# Tuning a minibinder against a hemerythrin-like protein

The target is a hemerythrin-like domain-containing protein from Alphaproteobacteria. Its binding site is mostly helical, a strip of nonpolar side chains bordered by arginines and glutamates.

Target sequence: MTKDSERLLTTARGGKAKTGPFNNPLDFIAEDHMREREVCALIDKLVTASSTKSAERKMIVEFLTEQLPLHLADEEIDLFPMMLERCDPEEEIKELIEKLEADHGHALADAPAIAALIEVNKTSDTGFSEKACARMIDFAGHARRHLILENAIILPIARVRLTEDDLETMRNHMRERRLDHHKEKTK

Starting minibinder, 65 residues: MKKSITKKQIKFILYVIDMYDKYGDAVKESLKKEIKEFEEKYGNTKSEYANAVLKEVVFELNDYI

The predicted pose of the binder on its target:
């Protein structure tokens, strides 16, 4: 009774322990969601607080330019198509996935501009324009709402429906994407 | 065609998000009550899977508001 429920709750919230990178690709995605929520909080802090630490700005920029595209590729190239294949059409996740993909398109379109704004802005005294603040707050708000659906609906269903072969495919693709990304950085 | 429990959960999630986005803390306590009522209505079933998914819905919504 409680073993499967406890395991689902643990892995949906970003597992208690990792035995290696990509060992459980759904745990890796859940951990990415935790990092994204932290970045959203940093964005809000950057916009509203007087504190402007360079480490916090760097964390936001690195997430938006490096980690976010990889995370979204994991979901769009592997997770979502696998779920559409494995789930019964009557589970009606197709409309949800379409919404989530639209959210991703907006985030990918906007993230580089937000990163650029943060990189050129050095102090809170010169601040962000009202338009830039609204854009940054809007991005973080949309991301938070998006993650609720992925954490509460997508991941729990994926843990039940995806096969071990699906997970192995995801793992291999996650490794390849991060290896390719590393090569691009060293060019 | 009857809606699945998954569709009811998605609809409820979107409703809570929309209400909190529009009204903020003014509706926070009423939304907490609605989330609890949703959990009571659809929770404690014989399906361990369904109960676990509902717990994730409740957790995420309470964290959001």
């Amino acid at each position: 009774m409680t073993k499967d429920s406890e395991r689902l709750l643990t892995t949906a919230r970003g597992g208690k322990a990792k035995t290696g990178p990509f060992n459980n690709p759904l745990d890796f995605i859940a951990e990415d969601h935790m990092r994204e929520r932290e970045v959203c909080a940093l964005i809000d802090k950057l916009v509203t607080a007087s504190s402007t630490k360079s480490a916090e700005r760097k964390m936001i920029v690195e997430f938006l330019t490096e980690q976010l595209p990889l995370h979204l590729a994991d979901e769009e190239i592997d997770l979502f198509p696998m779920m559409l294949e494995r789930c019964d059409p009557e589970e009606e996740i197709k409309e949800l996935i379409e919404k989530l993909e639209a959210d991703h398109g907006h985030a990918l379109a906007d993230a580089p501009a937000i990163a650029a704004l943060i990189e050129v802005n050095k102090t809170s005294d010169t601040g962000f324009s009202e338009k830039a603040c609204a854009r940054m707050i809007d991005f973080a708000g949309h991301a938070r709402r998006h993650l609720i659906l992925e954490n509460a609906i997508i991941l729990p269903i994926a843990r039940v429906r995806l096969t071990e072969d699906d997970l192995e495919t995801m793992r291999n693709h996650m490794r390849e994407r991060r290896l390719d990304h590393h090569k691009e950085k060293t060019k | 065609m009857k809606k699945s429990i998954t569709k009811k959960q998605i609809k409820f999630i979107l409703y809570v998000i929309d209400m909190y986005d529009k009204y903020g803390d003014a509706v926070k306590e009423s939304l907490k009550k609605e989330i609890k009522e949703f959990e009571e209505k659809y929770g404690n079933t014989k399906s361990e899977y369904a109960n676990a998914v509902l717990k994730e819905v409740v957790f995420e919504l309470n964290d959001y508001i």

All structures and outcomes described here are a model's predictions, plausible but untested by experiment.

In the starting design, the binder's first helix laid Ile10, Ile13 and Ile17 along a surface that included the target's Leu96, Ile148, Leu149 and Ile153. Its third helix ran alongside, from the target's Val160 to Arg145. Each step made one mutation in the current lead, meaning the best design up to that point.

## The middle of the third helix

The first step was Glu56Asp, at a binder glutamate that rested against the target's Leu9. The variant scored below the starting design and was dropped. Asp56 only grazed the target's Asn151, Ala152 and Pro156. Aspartate has the same charge but is one carbon shorter, so the likely cost was reach.

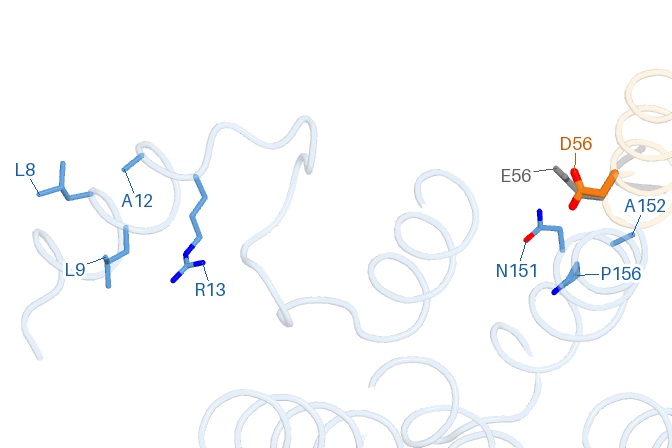
Glu56Asp, with the old side chain in gray, the new one in orange and target residues, including Leu9, Asn151, Ala152 and Pro156, in blue. Only one of the repeated predictions is pictured each time, with dashes for its possible hydrogen bonds; only those that persist from model to model count as bonds in the text.

Val53Ser replaced a valine that leaned on the target's Pro156. This design came out ahead in the prediction and became the current lead. Ser53 kept the proline contact and formed a hydrogen bond to the backbone of the target's Ala152. The binder's Glu56 also gained contact with Ala152 and Pro156, and its Tyr49 with the target's Arg161. A small polar side chain probably let the helix settle closer.

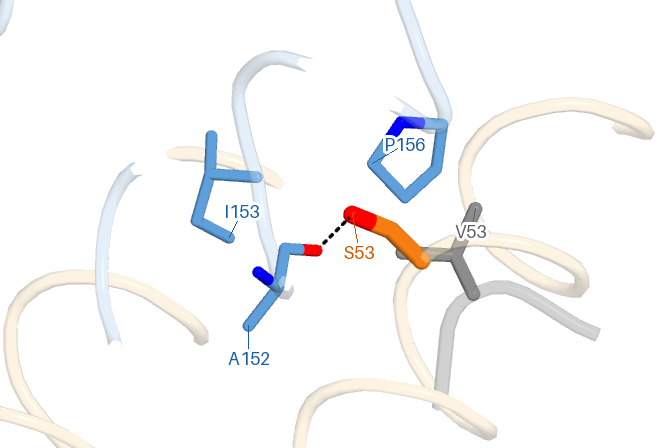
Val53Ser beside the target's Ala152, Ile153 and Pro156.

Glu60Gln removed the charge from a residue that formed a salt bridge with the target's Arg37, hydrogen-bonded to Asn151 and lay against Asn151 and Ala152. It was predicted to bind worse than the current lead. Gln60 still lay against those residues but lost the salt bridge and the hydrogen bond. The binder's Asp63 paired with Arg37 instead, apparently without making up the difference.

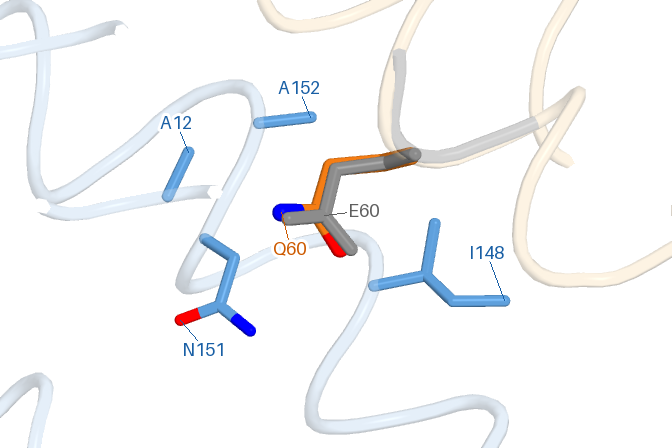
Glu60Gln near the target's Ile148, Asn151 and Ala152, with the old binder laid onto the new pose.

Glu60Pro exchanged the same glutamate, the partner of the target's Arg37 and Asn151, for a rigid ring. The result scored far below the current lead. Pro60 touched only the target's Ile148, while the binder's Ile10 and Tyr49 parted from the target's Leu96 and Arg161, respectively. Proline cannot donate a backbone hydrogen bond, so it probably strained the helix as well as removing the polar contacts.

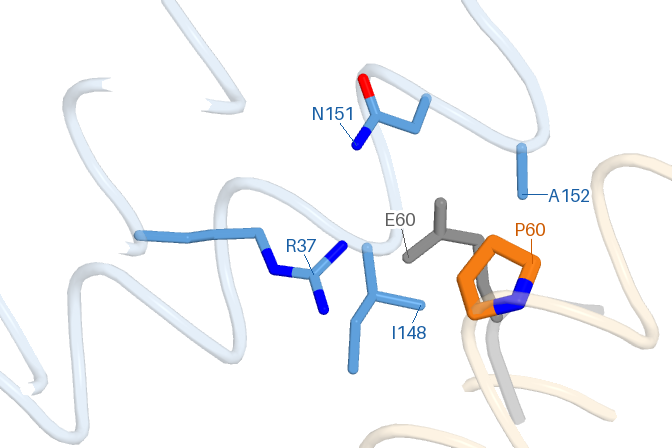
Glu60Pro with the target's Arg37, Ile148, Asn151 and Ala152.

## The first helix and an outlying loop

Ile13Asp changed a binder isoleucine that nestled against the target's Leu149 and Ile153. The variant fell far behind in the prediction. The model could not place it on the target with confidence, so its contacts are unknown. A likely explanation is that burying a charge among nonpolar side chains strips away its water and offers no partner in return.

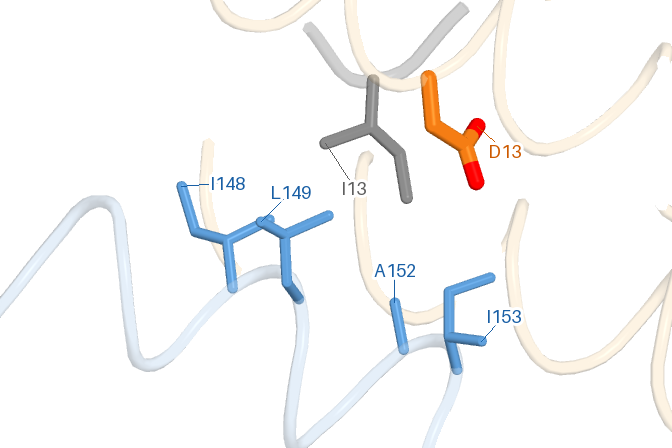
Ile13Asp laid onto the earlier design's pose, near the target's Leu149 and Ile153.

Gly43Lys altered a binder loop residue that had no lasting contact with the target. It scored above the current lead and was carried forward along with Ser53. Lys43 made no consistent contact either, so the interface does not explain the gain. An effect on loop flexibility or overall charge is possible.

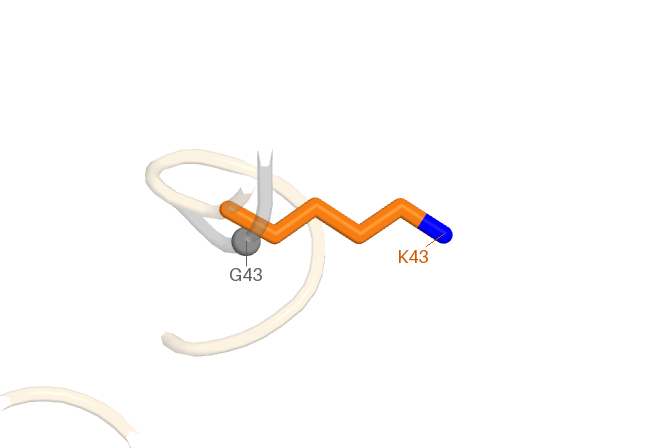
Gly43Lys, with no target residue close enough to be drawn.

Back on the first helix, Thr6Glu replaced a threonine that brushed the target's Glu91, Ile153 and Ile157. Predicted binding was worse, and the threonine stayed. The new carboxylate sat close to that of Glu91, which suggests repulsion between like charges.

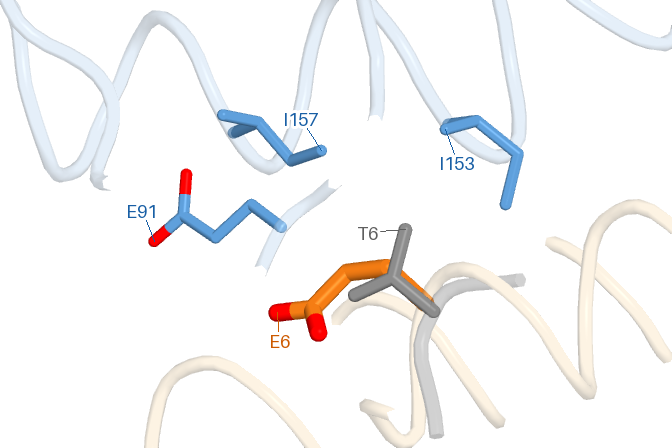
Thr6Glu beside the target's Glu91, Ile153 and Ile157.

## Along the face of the third helix

Ala52Val enlarged a binder alanine that sat against the target's Pro156 and Val160. It came out behind in the prediction. Val52 only skimmed Pro156, and neighboring contacts rearranged: the binder's Glu56 left Pro156, and its Glu60 traded the target's Ala152 for Ile148, although Ser53 made its backbone hydrogen bond. The branched side chain may have fitted this close approach poorly, and valine also favors helices less than alanine does.

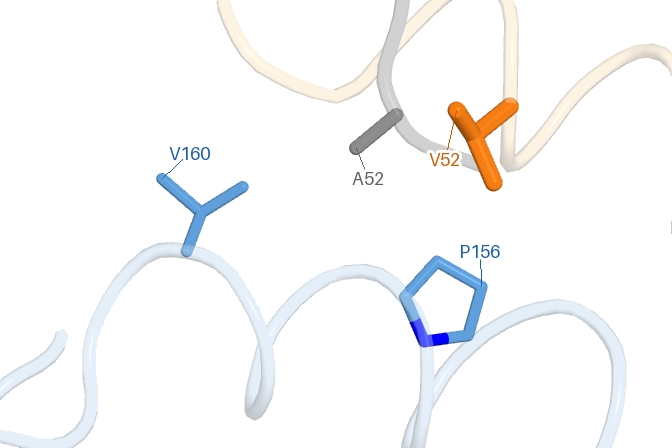
Ala52Val with the target's Pro156 and Val160.

Val57Phe put an aromatic ring where valine lightly touched the target's Ala152 and Ile153. The design scored below the current lead. Phe57 made only glancing contact with Ala152. The binder's Gln9 reached Ile153, but its Glu56 lost Ala152. The ring seems to have found no pocket to fill.

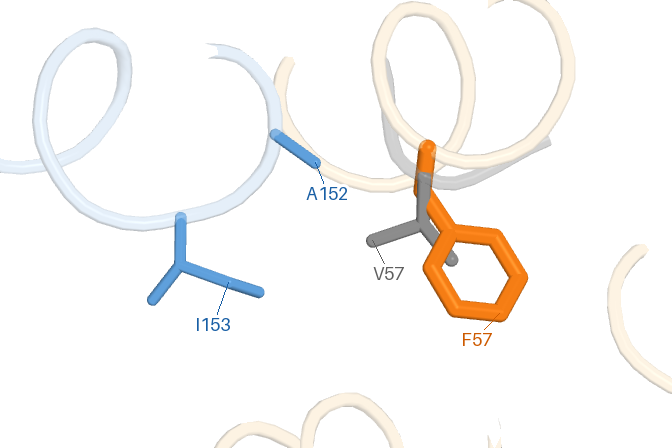
Val57Phe near the target's Ala152 and Ile153.

With Glu60Ala, the side chain that bonded to the target's Arg37 and Asn151 was cut back to a methyl group. This variant was predicted to bind far worse. Ala60 scarcely reached the target's Ile148 and Ala152, and the binder's Asp63 again paired with Arg37. Glutamine had also lost the charge, at a smaller cost, so the long side chain's fit against Asn151 and Ala152 probably mattered in its own right.

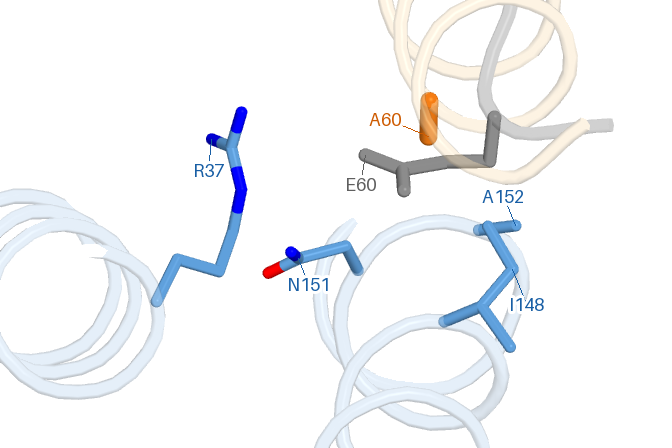
Glu60Ala with the target's Arg37, Ile148, Asn151 and Ala152.

Glu60Asp kept the charge that paired with the target's Arg37 but shortened the side chain. It scored far below the current lead. Asp60 preserved the salt bridge and the hydrogen bond to Asn151 and touched Ile148, yet the whole binder shifted. Its Ile17, Glu56 and Val57 gained contacts, while Lys7, Ile10 and Ile13 lost their close fit with the target's Glu92, Leu96 and Leu149, respectively. Reaching the same partners with a shorter arm apparently pulled the first helix out of position.

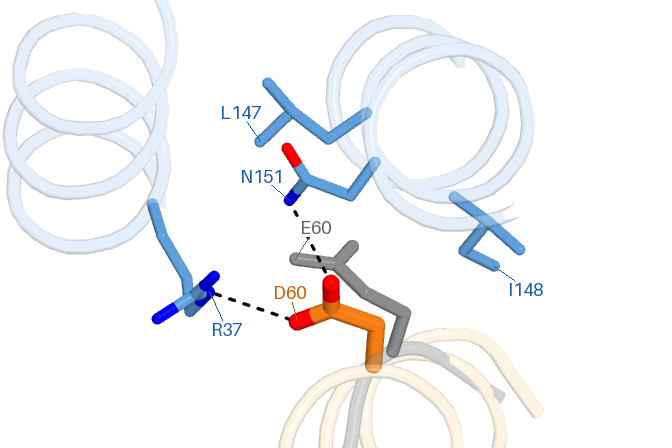
Glu60Asp near the target's Arg37, Ile148 and Asn151, with the old binder laid onto the new pose.

Val57Leu returned to the valine at the fringe of the target's Ala152 and Ile153. The prediction put it behind the current lead. Leu57 merely grazed Ala152, and the binder's Glu60 lost its contact with that residue. As with phenylalanine, extra bulk seemed to disturb a neighbor while adding no useful contact of its own.

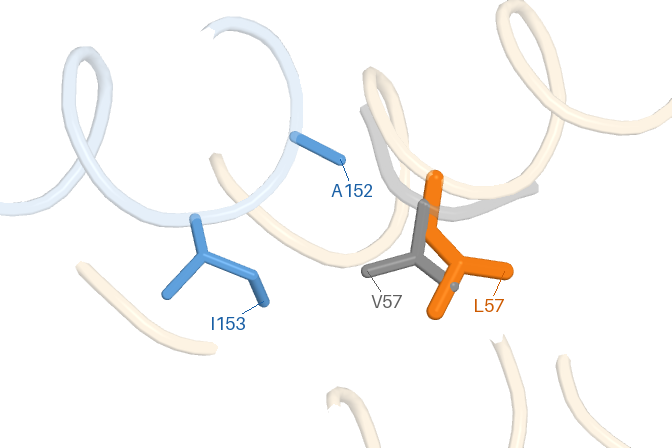
Val57Leu near the target's Ala152 and Ile153.

## The ends of the nonpolar strip

Ile17Met changed a first-helix residue that lay against the target's Arg145 and Ile148. It scored about level with the current lead, which kept its isoleucine. Met17 touched the same residues, and the binder's Asp18 gained a salt bridge with Arg145. Either nonpolar side chain appears able to cover this patch.

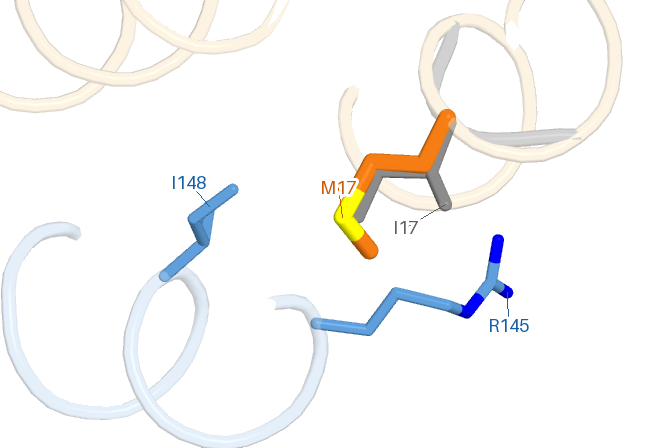
Ile17Met beside the target's Arg145 and Ile148, with the old binder laid onto the new pose.

At the other end, Tyr49Thr replaced a third-helix tyrosine that contacted the target's Cys87, Glu91, Ile157 and Arg161, with hydrogen bonds to Glu91 and Arg161. The variant was predicted to bind better and became the current lead, retaining Lys43 and Ser53. Thr49 still hydrogen-bonded to Glu91 and fitted against Glu91, Ile157, Val160 and Arg161. The bond from the binder's Ser53 to the target's Ala152 backbone, which came and went between models, reappeared. Threonine may have supplied the useful hydroxyl in a size that let the helix seat more comfortably.

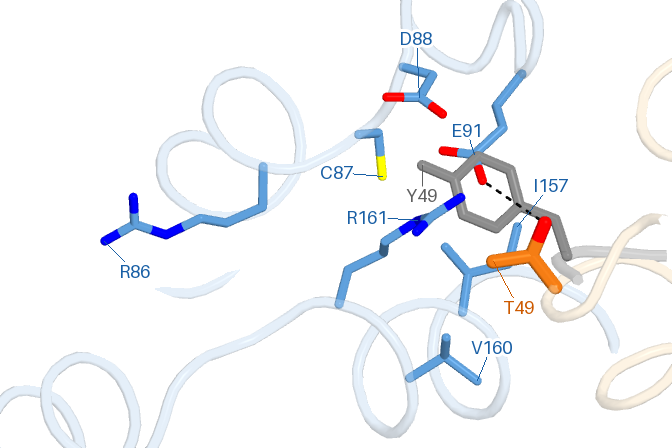
Tyr49Thr among the target's Cys87, Glu91, Ile157, Val160 and Arg161.

Asp21Glu lengthened a first-helix acid that formed a salt bridge with the target's Arg145. Predicted binding was essentially unchanged, and aspartate was retained. Glu21 kept the bridge and also lay along the arginine, while the binder's Ser53 exchanged its hydrogen bond for contact with the target's Ile153 and Pro156. Unlike position 60, this site accepted either acid, perhaps because an arginine at the rim has room to adjust.

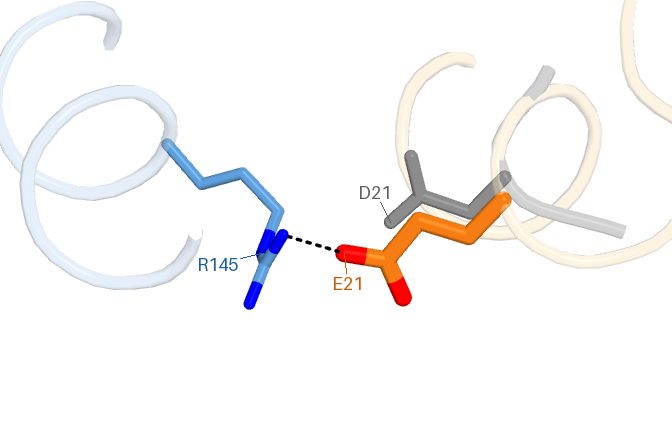
Asp21Glu with the target's Arg145.

## The center and the acidic rim

Ser53Leu placed a large nonpolar residue where serine bonded to the backbone of the target's Ala152. It came out far behind in the prediction. Leu53 pressed against the target's Ile153, Pro156 and Ile157, but the hydrogen bond was gone. The binder's Glu48 and Thr49 lost the target's Val160, and Thr49 also lost Arg161. Leucine probably propped this end of the helix away from the target, which fits the earlier preference for serine over valine.

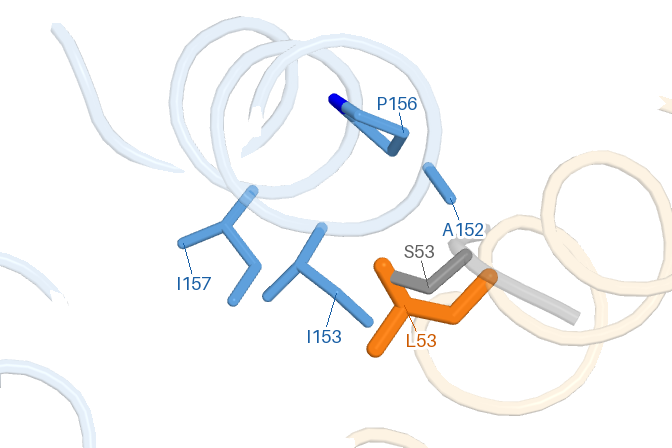
Ser53Leu with the target's Ala152, Ile153, Pro156 and Ile157.

Lys7Arg changed a first-helix lysine that rested on the target's loop residue Glu92 and formed salt bridges with Glu92 and Glu95. The two designs scored about the same, so lysine stayed. Arg7 reproduced those contacts, suggesting that the positive charge mattered more than the group carrying it.

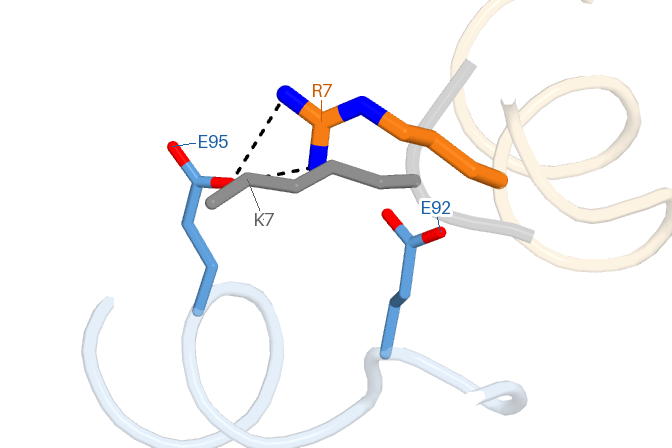
Lys7Arg beside the target's Glu92 and Glu95.

## The whole interface

The best design was Gly43Lys/Tyr49Thr/Val53Ser. It scored far above the start, and its interface was predicted with confidence.

Final sequence: MKKSITKKQIKFILYVIDMYDKYGDAVKESLKKEIKEFEEKYKNTKSETANASLKEVVFELNDYI

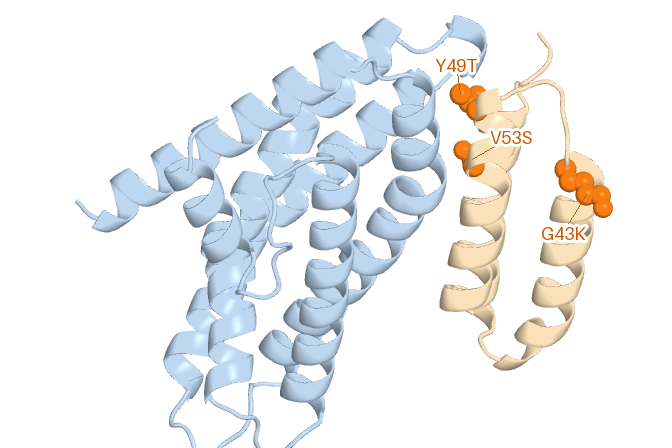
The final complex, with the target in pale blue, the binder in pale orange and the Gly43Lys/Tyr49Thr/Val53Ser side chains as orange spheres.

The predictions favor a binder whose first helix covers the target's nonpolar strip with Ile10, Ile13 and either isoleucine or methionine at 17. Complementary charges flank that core: lysine or arginine at 7 for the target's Glu92 and Glu95, and either acid at 21 for its Arg145. The binder's Ser4, Ile10, Glu48 and Tyr64 contacted the target but were never varied, so their preferences remain open. Away from the interface, lysine was favored over glycine at 43 for reasons that are unclear.

On the third helix, the predictions favor compact residues where the proteins come close, namely Thr49, Ala52, Ser53 and Val57, together with full-length glutamates at 56 and 60. Position 60 appears to need both charge and reach to engage the target's Arg37 and Asn151 without moving the binder. The changes to avoid are an acid at binder position 6 or 13, added bulk at 52, 53 or 57, a shorter acid at 56, and a shortened, neutral or helix-breaking residue at 60.